A protein surface that mixes helices with loops poses two chemical problems at once. A binder must cover nonpolar side chains closely, and it must offer new hydrogen bonds to the polar groups it takes out of water. Here the surface belongs to a DUF4406 domain-containing protein from Burkholderia, and the binder is a nanobody. All structures and binding outcomes below are computed rather than measured.

Target sequence: MKVYLSGPISGIEKGNKPLFDAETVRLRALGYEVINPWELNPEEGADWMECMLVDLPAVKSCHAIALLPGWIFSNGAQMEYITARKYGLVVLHAADIVEEVAA

Starting nanobody: QLQLVESGGGLVQAGGSMRLSCAASGFISGYAMGWHRQAPGKQRELVAKIGFVGPGYDDSVKGRFTISRDNTKNTVYLQMNSLKVEDTAVYYCAAIKESRVTMDYYWGQGTQVTVSS

Computed backbone of the complex, before any changes:
Amino acid sequence: MKVYLSGPISGIEKGNKPLFDAETVRLRALGYEVINPWELNPEEGADWMECMLVDLPAVKSCHAIALLPGWIFSNGAQMEYITARKYGLVVLHAADIVEEVAA
Amino acid sequence: QLQLVESGGGLVQAGGSMRLSCAASGFISGYAMGWHRQAPGKQRELVAKIGFVGPGYDDSVKGRFTISRDNTKNTVYLQMNSLKVEDTAVYYCAAIKESRVTMDYYWGQGTQVTVSS
Repeated sequence: MKVYLSGPISGIEKGNKPLFDAETVRLRALGYEVINPWELNPEEGADWMECMLVDLPAVKSCHAIALLPGWIFSNGAQMEYITARKYGLVVLHAADIVEEVAA
Repeated sequence: QLQLVESGGGLVQAGGSMRLSCAASGFISGYAMGWHRQAPGKQRELVAKIGFVGPGYDDSVKGRFTISRDNTKNTVYLQMNSLKVEDTAVYYCAAIKESRVTMDYYWGQGTQVTVSS
């Protein structure tokens, strides 16, 4: 099951990368294939729009979106959420994903 | 330099309604726009934000407040319904320029909203 990890980056210490990376490790240990936007665009100074041009197609390729805290106030996360809704992805909060992926 | 001027604040009874306006000196179509509030002795807090996608609201105002923007008039609005004494604060309009890791804010001077019981 392929999951896109979505949450706020702008205005957060270290671009919220520690949370993105920790959740990526945790979800992979549960058997999920995880798309982490920091892995797609690792450069901190990357242009916001250029990052979104890579991120939105990646959302479309997933089965689910996993939302991090604060996503509702993030323009990038909201765009990813709307994309997920448009393409019929399962919408989850990352914190609710606590069981191994079903075989 | 973008300048923001809030208006529409004042005194209102609890349960009442009020509409705040924020006029910008230039185009706002490239910015996320927000309303923040600051009560006496408190830190300024985000109340509502509207970017390129739909709006977001703080839980304390969800269902009661509505943010909207008119890019042709370079104006942002906050419709406040079912006002409570706890909503008493100075309300600030913000234009927000987001980079990947940072946010730059342009602030208005604020408008006082006082809700009496």

Numbering runs sequentially along each chain, not by an antibody scheme. Each trial makes one swap in a binding loop (CDR) of the baseline, the best design so far.

## Trial 1: p.Gly51His

Prediction places p.Gly51His, in CDR2, below the baseline. Neither design has a reliable pose on the target, so contacts cannot explain the result. Histidine adds bulk and restricts the backbone, and either might matter.

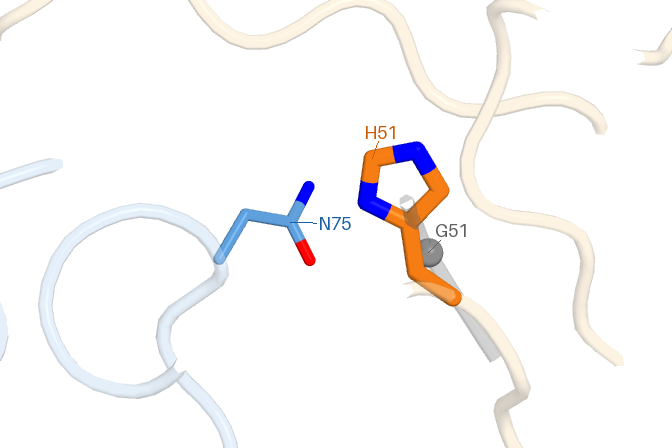
The swap p.Gly51His, with the old side chain in gray, the new one in orange and target Asn75 in blue. These views use one predicted model apiece and draw its polar contacts as dashes; the text counts only contacts that most of the models share.

## Trial 2: p.Thr102Leu

Given p.Thr102Leu in CDR3, the nanobody is expected to bind worse. A small hydroxyl-bearing side chain becomes a larger hydrocarbon, but with neither design confidently placed, the cause remains open.

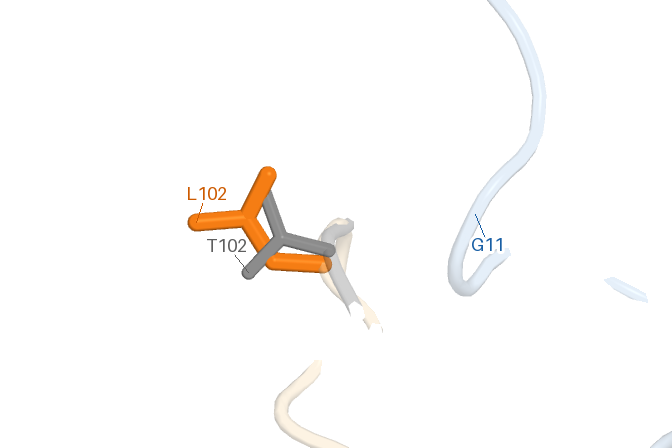
The swap p.Thr102Leu with target Gly11.

## Trial 3: p.Arg100Asn

The CDR3 swap p.Arg100Asn is predicted to disfavor complex formation. Asparagine remains polar but gives up arginine's reach and positive charge. That loss is a possible cause, though both poses are too uncertain to show it.

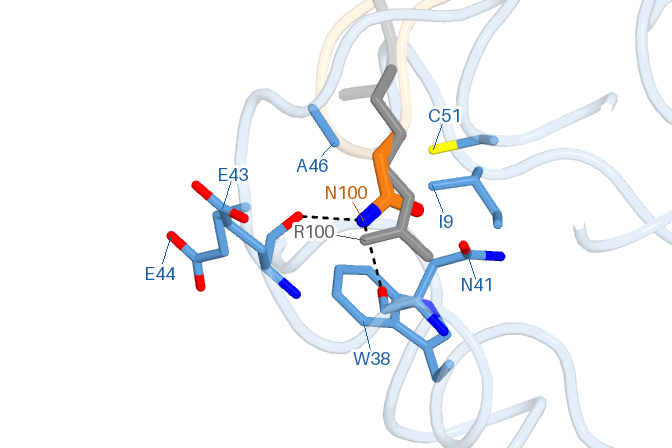
The swap p.Arg100Asn with target residues including Trp38, Asn41, Glu43 and Cys51.

## Trial 4: p.Met103Ile

For p.Met103Ile in CDR3, predicted affinity goes down. Both residues are nonpolar, but isoleucine branches next to the backbone and is less pliable. There are no dependable contacts to compare.

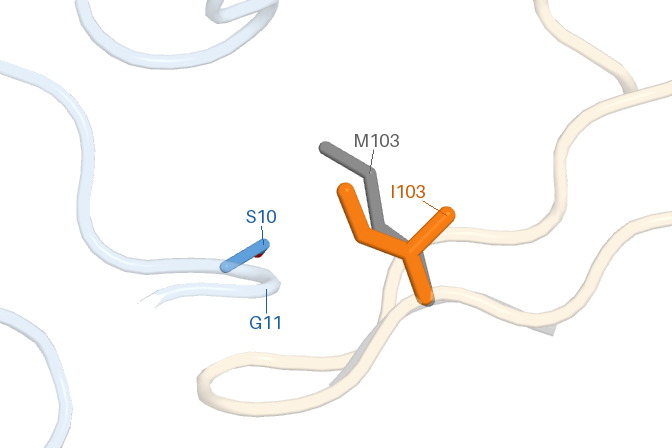
The swap p.Met103Ile with target Ser10 and Gly11.

## Trial 5: p.Glu98His

Variant p.Glu98His is modelled as a poorer binder. An acidic CDR3 side chain becomes a mostly neutral ring, and the nanobody's placement stays unresolved.

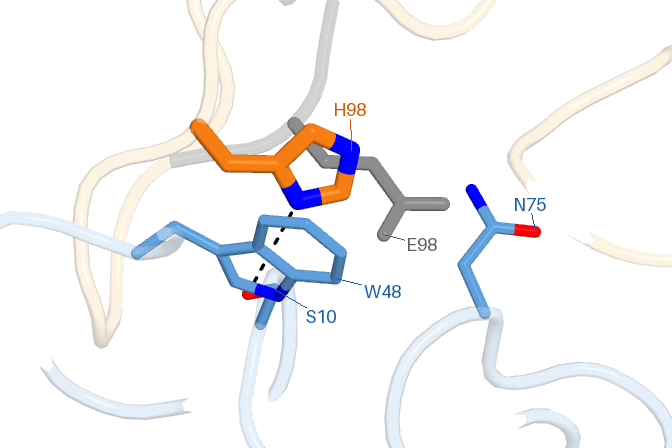
The swap p.Glu98His with target Ser10, Trp48 and Asn75.

## Trial 6: p.Glu98Gln

The calculation ranks p.Glu98Gln below the baseline, which is still the starting design. Glutamine keeps glutamate's shape without its charge. Together with histidine, this suggests that the carboxylate is useful, although there is no trustworthy pose to confirm it.

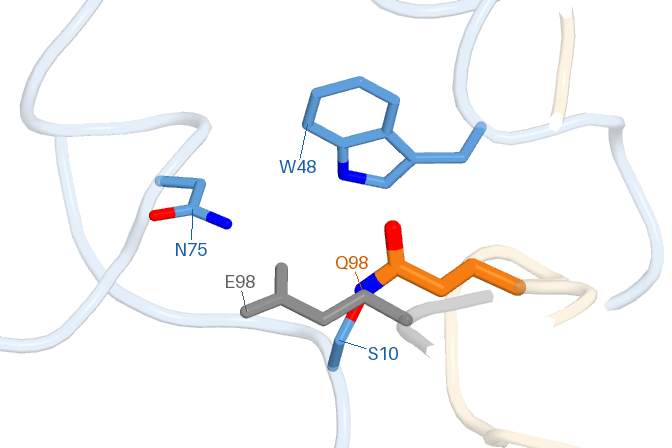
The swap p.Glu98Gln with target Ser10, Trp48 and Asn75.

## Trial 7: p.Gly54Ala

With p.Gly54Ala in CDR2, the nanobody is expected to bind better, and this variant becomes the baseline. A well-defined pose now appears, in which the backbone of binder Ala54 hydrogen-bonds to Gln78 on a target helix.

Glycine has the same backbone groups, so the added methyl probably acts indirectly. Alanine permits fewer conformations and may hold the loop in a shape suited to the helix.

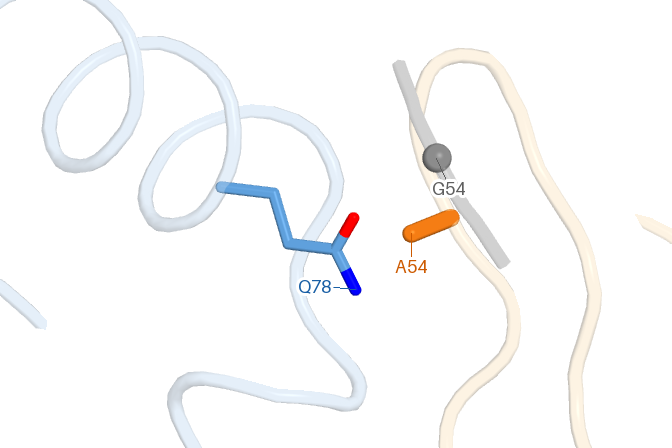
The swap p.Gly54Ala with target Gln78.

## Trial 8: p.Asp58Asn

The CDR2 swap p.Asp58Asn is predicted to leave complex formation about the same, and it is not kept. Both side chains only graze target Phe73, so the charge at this peripheral position seems to matter little.

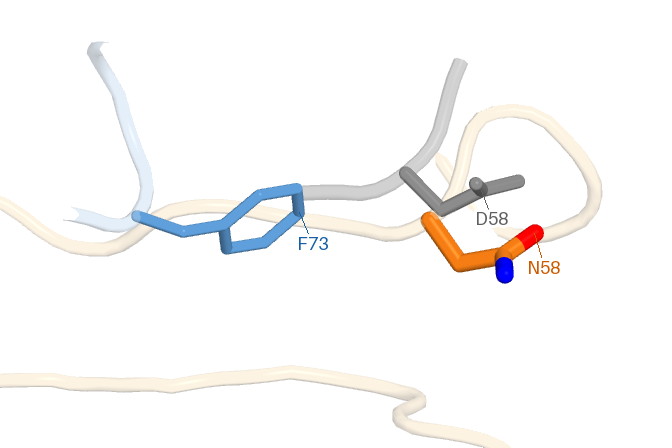
The swap p.Asp58Asn with target Phe73.

## Trial 9: p.Val53Thr

Predicted affinity falls with p.Val53Thr in CDR2. In the baseline, binder Val53 rests against the target's helical residues Gln78 and Ile82, whereas with threonine the pose becomes uncertain. The two side chains are nearly the same shape, which points to a cost for putting a hydroxyl where a methyl made nonpolar contact.

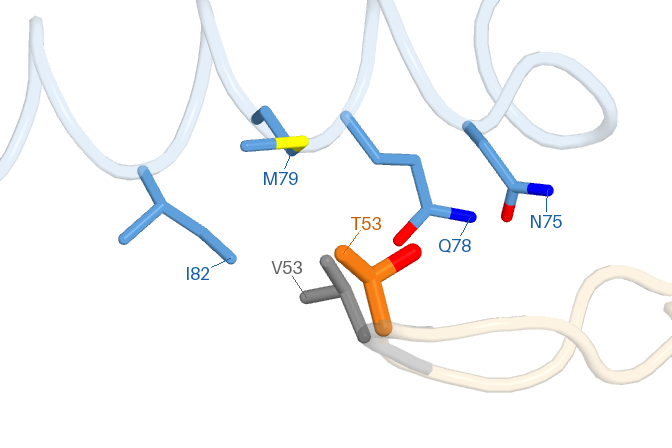
The swap p.Val53Thr with target Asn75, Gln78, Met79 and Ile82.

## Trial 10: p.Arg100Trp

Variant p.Arg100Trp is computed to be a weaker binder. In the baseline, the backbone of binder Arg100 hydrogen-bonds to both the backbone and side chain of target Ser10. The arginine also lies against target Trp38, Asn41 and Cys51, and its side chain hydrogen-bonds to the target backbone at Asn41 and Glu43.

Tryptophan yields no reliable pose. Its rigid ring, with a single donor, probably cannot reproduce that arrangement.

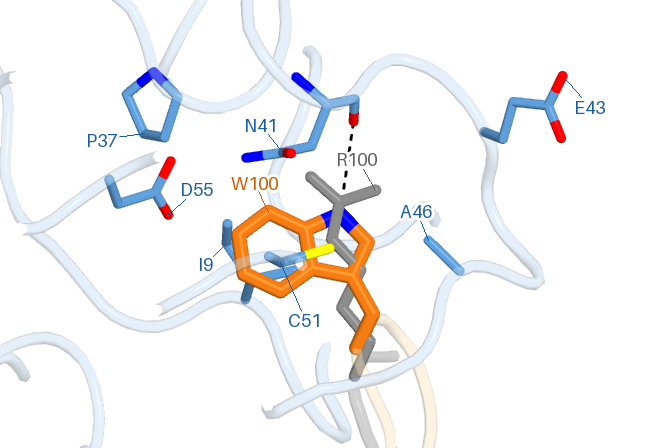
The swap p.Arg100Trp with target residues including Pro37, Asn41, Glu43 and Cys51.

## Trial 11: p.Arg100Lys

Prediction puts p.Arg100Lys far below the baseline. Arginine's network of contacts gives way to an unresolved pose, even though the positive charge remains. The likely difference is geometry: arginine's flat guanidinium spreads its donors widely enough to bridge backbone carbonyls, while lysine ends in one ammonium group.

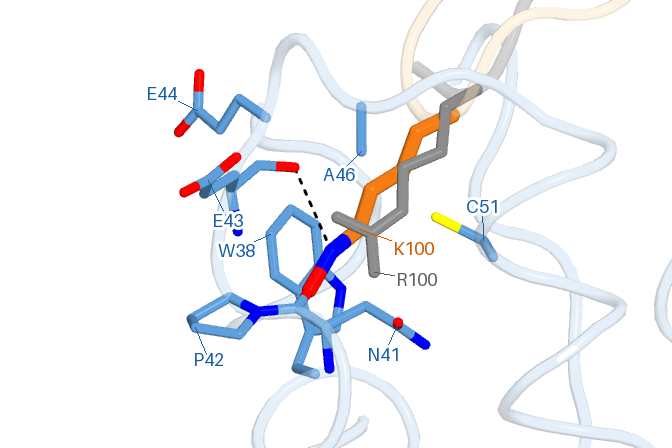
The swap p.Arg100Lys with target residues including Trp38, Asn41, Glu43 and Cys51.

## Trial 12: p.Ala32Ser

Given p.Ala32Ser in CDR1, the nanobody is expected to bind far better, and the swap joins p.Gly54Ala in the baseline. Alanine scarcely reaches target Asn75, whereas serine hydrogen-bonds to it. Elsewhere, binder Phe52 gains contact with target Trp48.

The hydroxyl plausibly helps by giving the target's amide a partner while adding little bulk, and the new aromatic contact may also contribute.

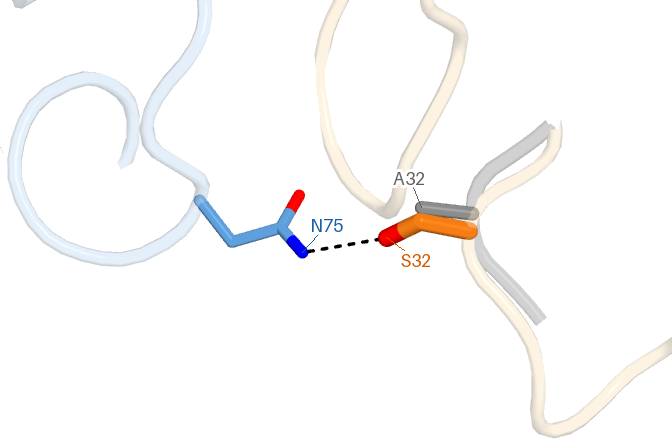
The swap p.Ala32Ser with target Asn75.

## Trial 13: p.Gly56Leu

The CDR2 swap p.Gly56Leu is predicted to disfavor complex formation strongly. Glycine lightly brushes target Ile72 and Phe73, and with leucine the nanobody has no settled placement. Nonpolar neighbors do not guarantee room for a side chain, and the loop may also need glycine's backbone freedom.

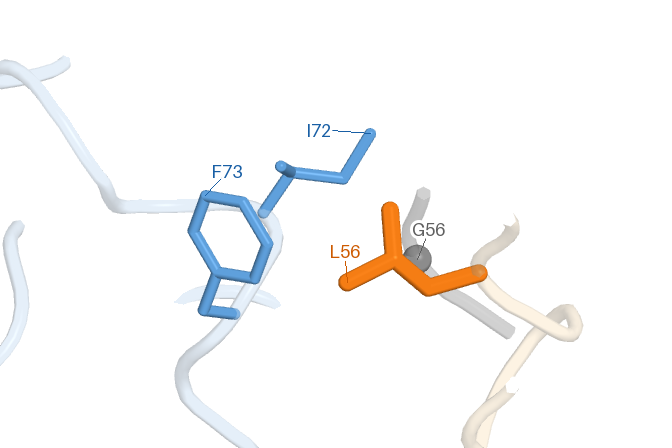
The swap p.Gly56Leu with target Ile72 and Phe73.

## Trial 14: p.Met103Ala

Predicted affinity rises with p.Met103Ala, which is carried into the baseline. Methionine lies against target loop residues Ser10 and Gly11, while alanine only skims Gly11. Binder Glu98 gains packing against target Ser10, but binder Phe52 and Val53 lose their contacts with target Trp48 and Met79, respectively.

These contacts alone do not explain the gain. A small residue may let CDR3 settle more comfortably against the target loop, an advantage that the isoleucine tried earlier would not offer.

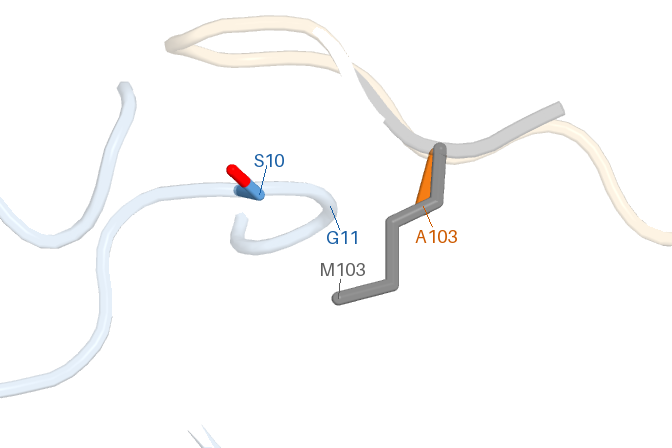
The swap p.Met103Ala with target Ser10 and Gly11.

## Trial 15: p.Val53Lys

Variant p.Val53Lys is modelled as a much poorer binder. Lysine retains valine's contact with target Ile82 but loses the one with Gln78. As with threonine, a polar group seems unwelcome here, and a charge would be especially costly to shield from water.

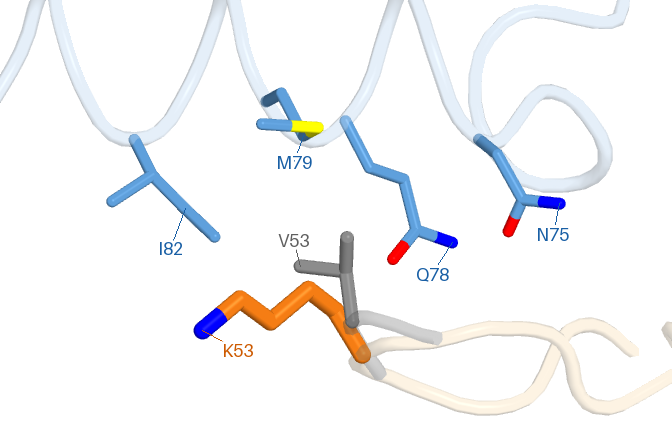
The swap p.Val53Lys with target Asn75, Gln78, Met79 and Ile82.

## Trial 16: p.Gly56Tyr

The calculation ranks p.Gly56Tyr far below the baseline. Glycine makes glancing contact with target Ile72, Phe73 and Gln78, while tyrosine leaves the pose undetermined. An aromatic ring fares like leucine, again suggesting limited space or a need for glycine's backbone angles.

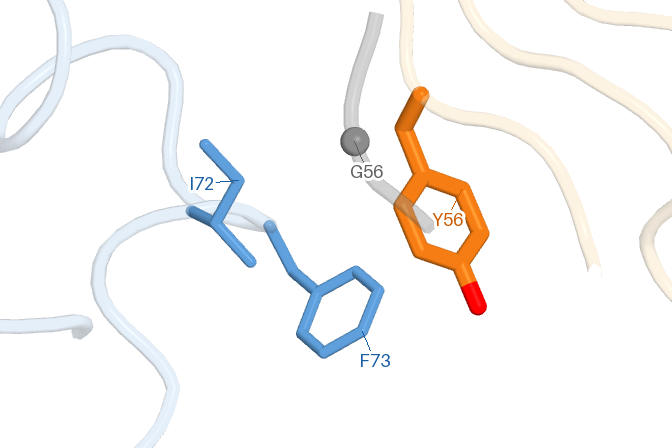
The swap p.Gly56Tyr with target Ile72 and Phe73.

## Trial 17: p.Arg100Leu

With p.Arg100Leu, the nanobody is expected to bind far worse. Leucine preserves the backbone hydrogen bonds to target Ser10 and sits against target Ala46 and Cys51. It loses the packing with target Trp38 and Asn41, along with the hydrogen bonds to the backbone of Asn41 and Glu43. Because the Ser10 bonds survive, the penalty probably reflects the work of arginine's side chain.

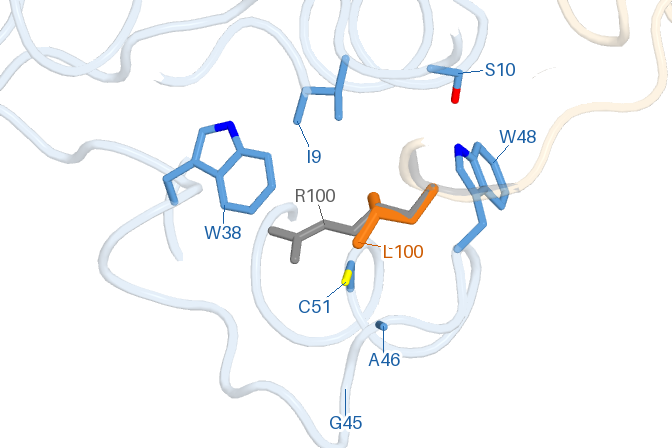
The swap p.Arg100Leu with target residues including Ser10, Trp38, Ala46 and Cys51.

## What this target wants

The best design overall is p.Ala32Ser/p.Gly54Ala/p.Met103Ala. It is predicted to bind far better than the start and has a confidently modelled interface.

Final nanobody: QLQLVESGGGLVQAGGSMRLSCAASGFISGYSMGWHRQAPGKQRELVAKIGFVAPGYDDSVKGRFTISRDNTKNTVYLQMNSLKVEDTAVYYCAAIKESRVTADYYWGQGTQVTVSS

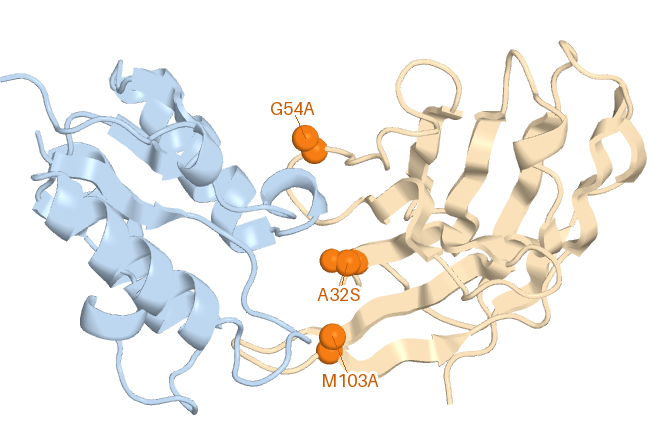
The whole final complex, with the target in pale blue, the binder in pale orange and the side chains that differ from the start as orange spheres.

The predictions favor a CDR3 that pairs with the target's loops. Binder Ser99, Arg100 and Val101 use their backbones to hydrogen-bond with the target's Ser10–Gly11 segment, and Arg100 and Val101 both lean on target Trp38. Position 100 favors arginine, which reaches the target backbone at Asn41 and Glu43, over asparagine, tryptophan, lysine or leucine. Position 103 does best with a small alanine.

On the helices, the predictions favor polar partners for target Asn75, supplied by binder Ser32, Glu98 and the backbone of Phe52. The binder's compact, nonpolar Val53 covers target Gln78 and Ile82, while its Ala54 offers a backbone hydrogen bond to Gln78. Binder Leu46, in the framework, and Lys49 rest against target Phe73, with Lys49 also bonding to its backbone, though neither position is varied here.

The predictions argue against polar or charged side chains at binder position 53, bulk in place of Gly51 or Gly56, leucine at 102, and loss of the carboxylate at 98 or the guanidinium at 100.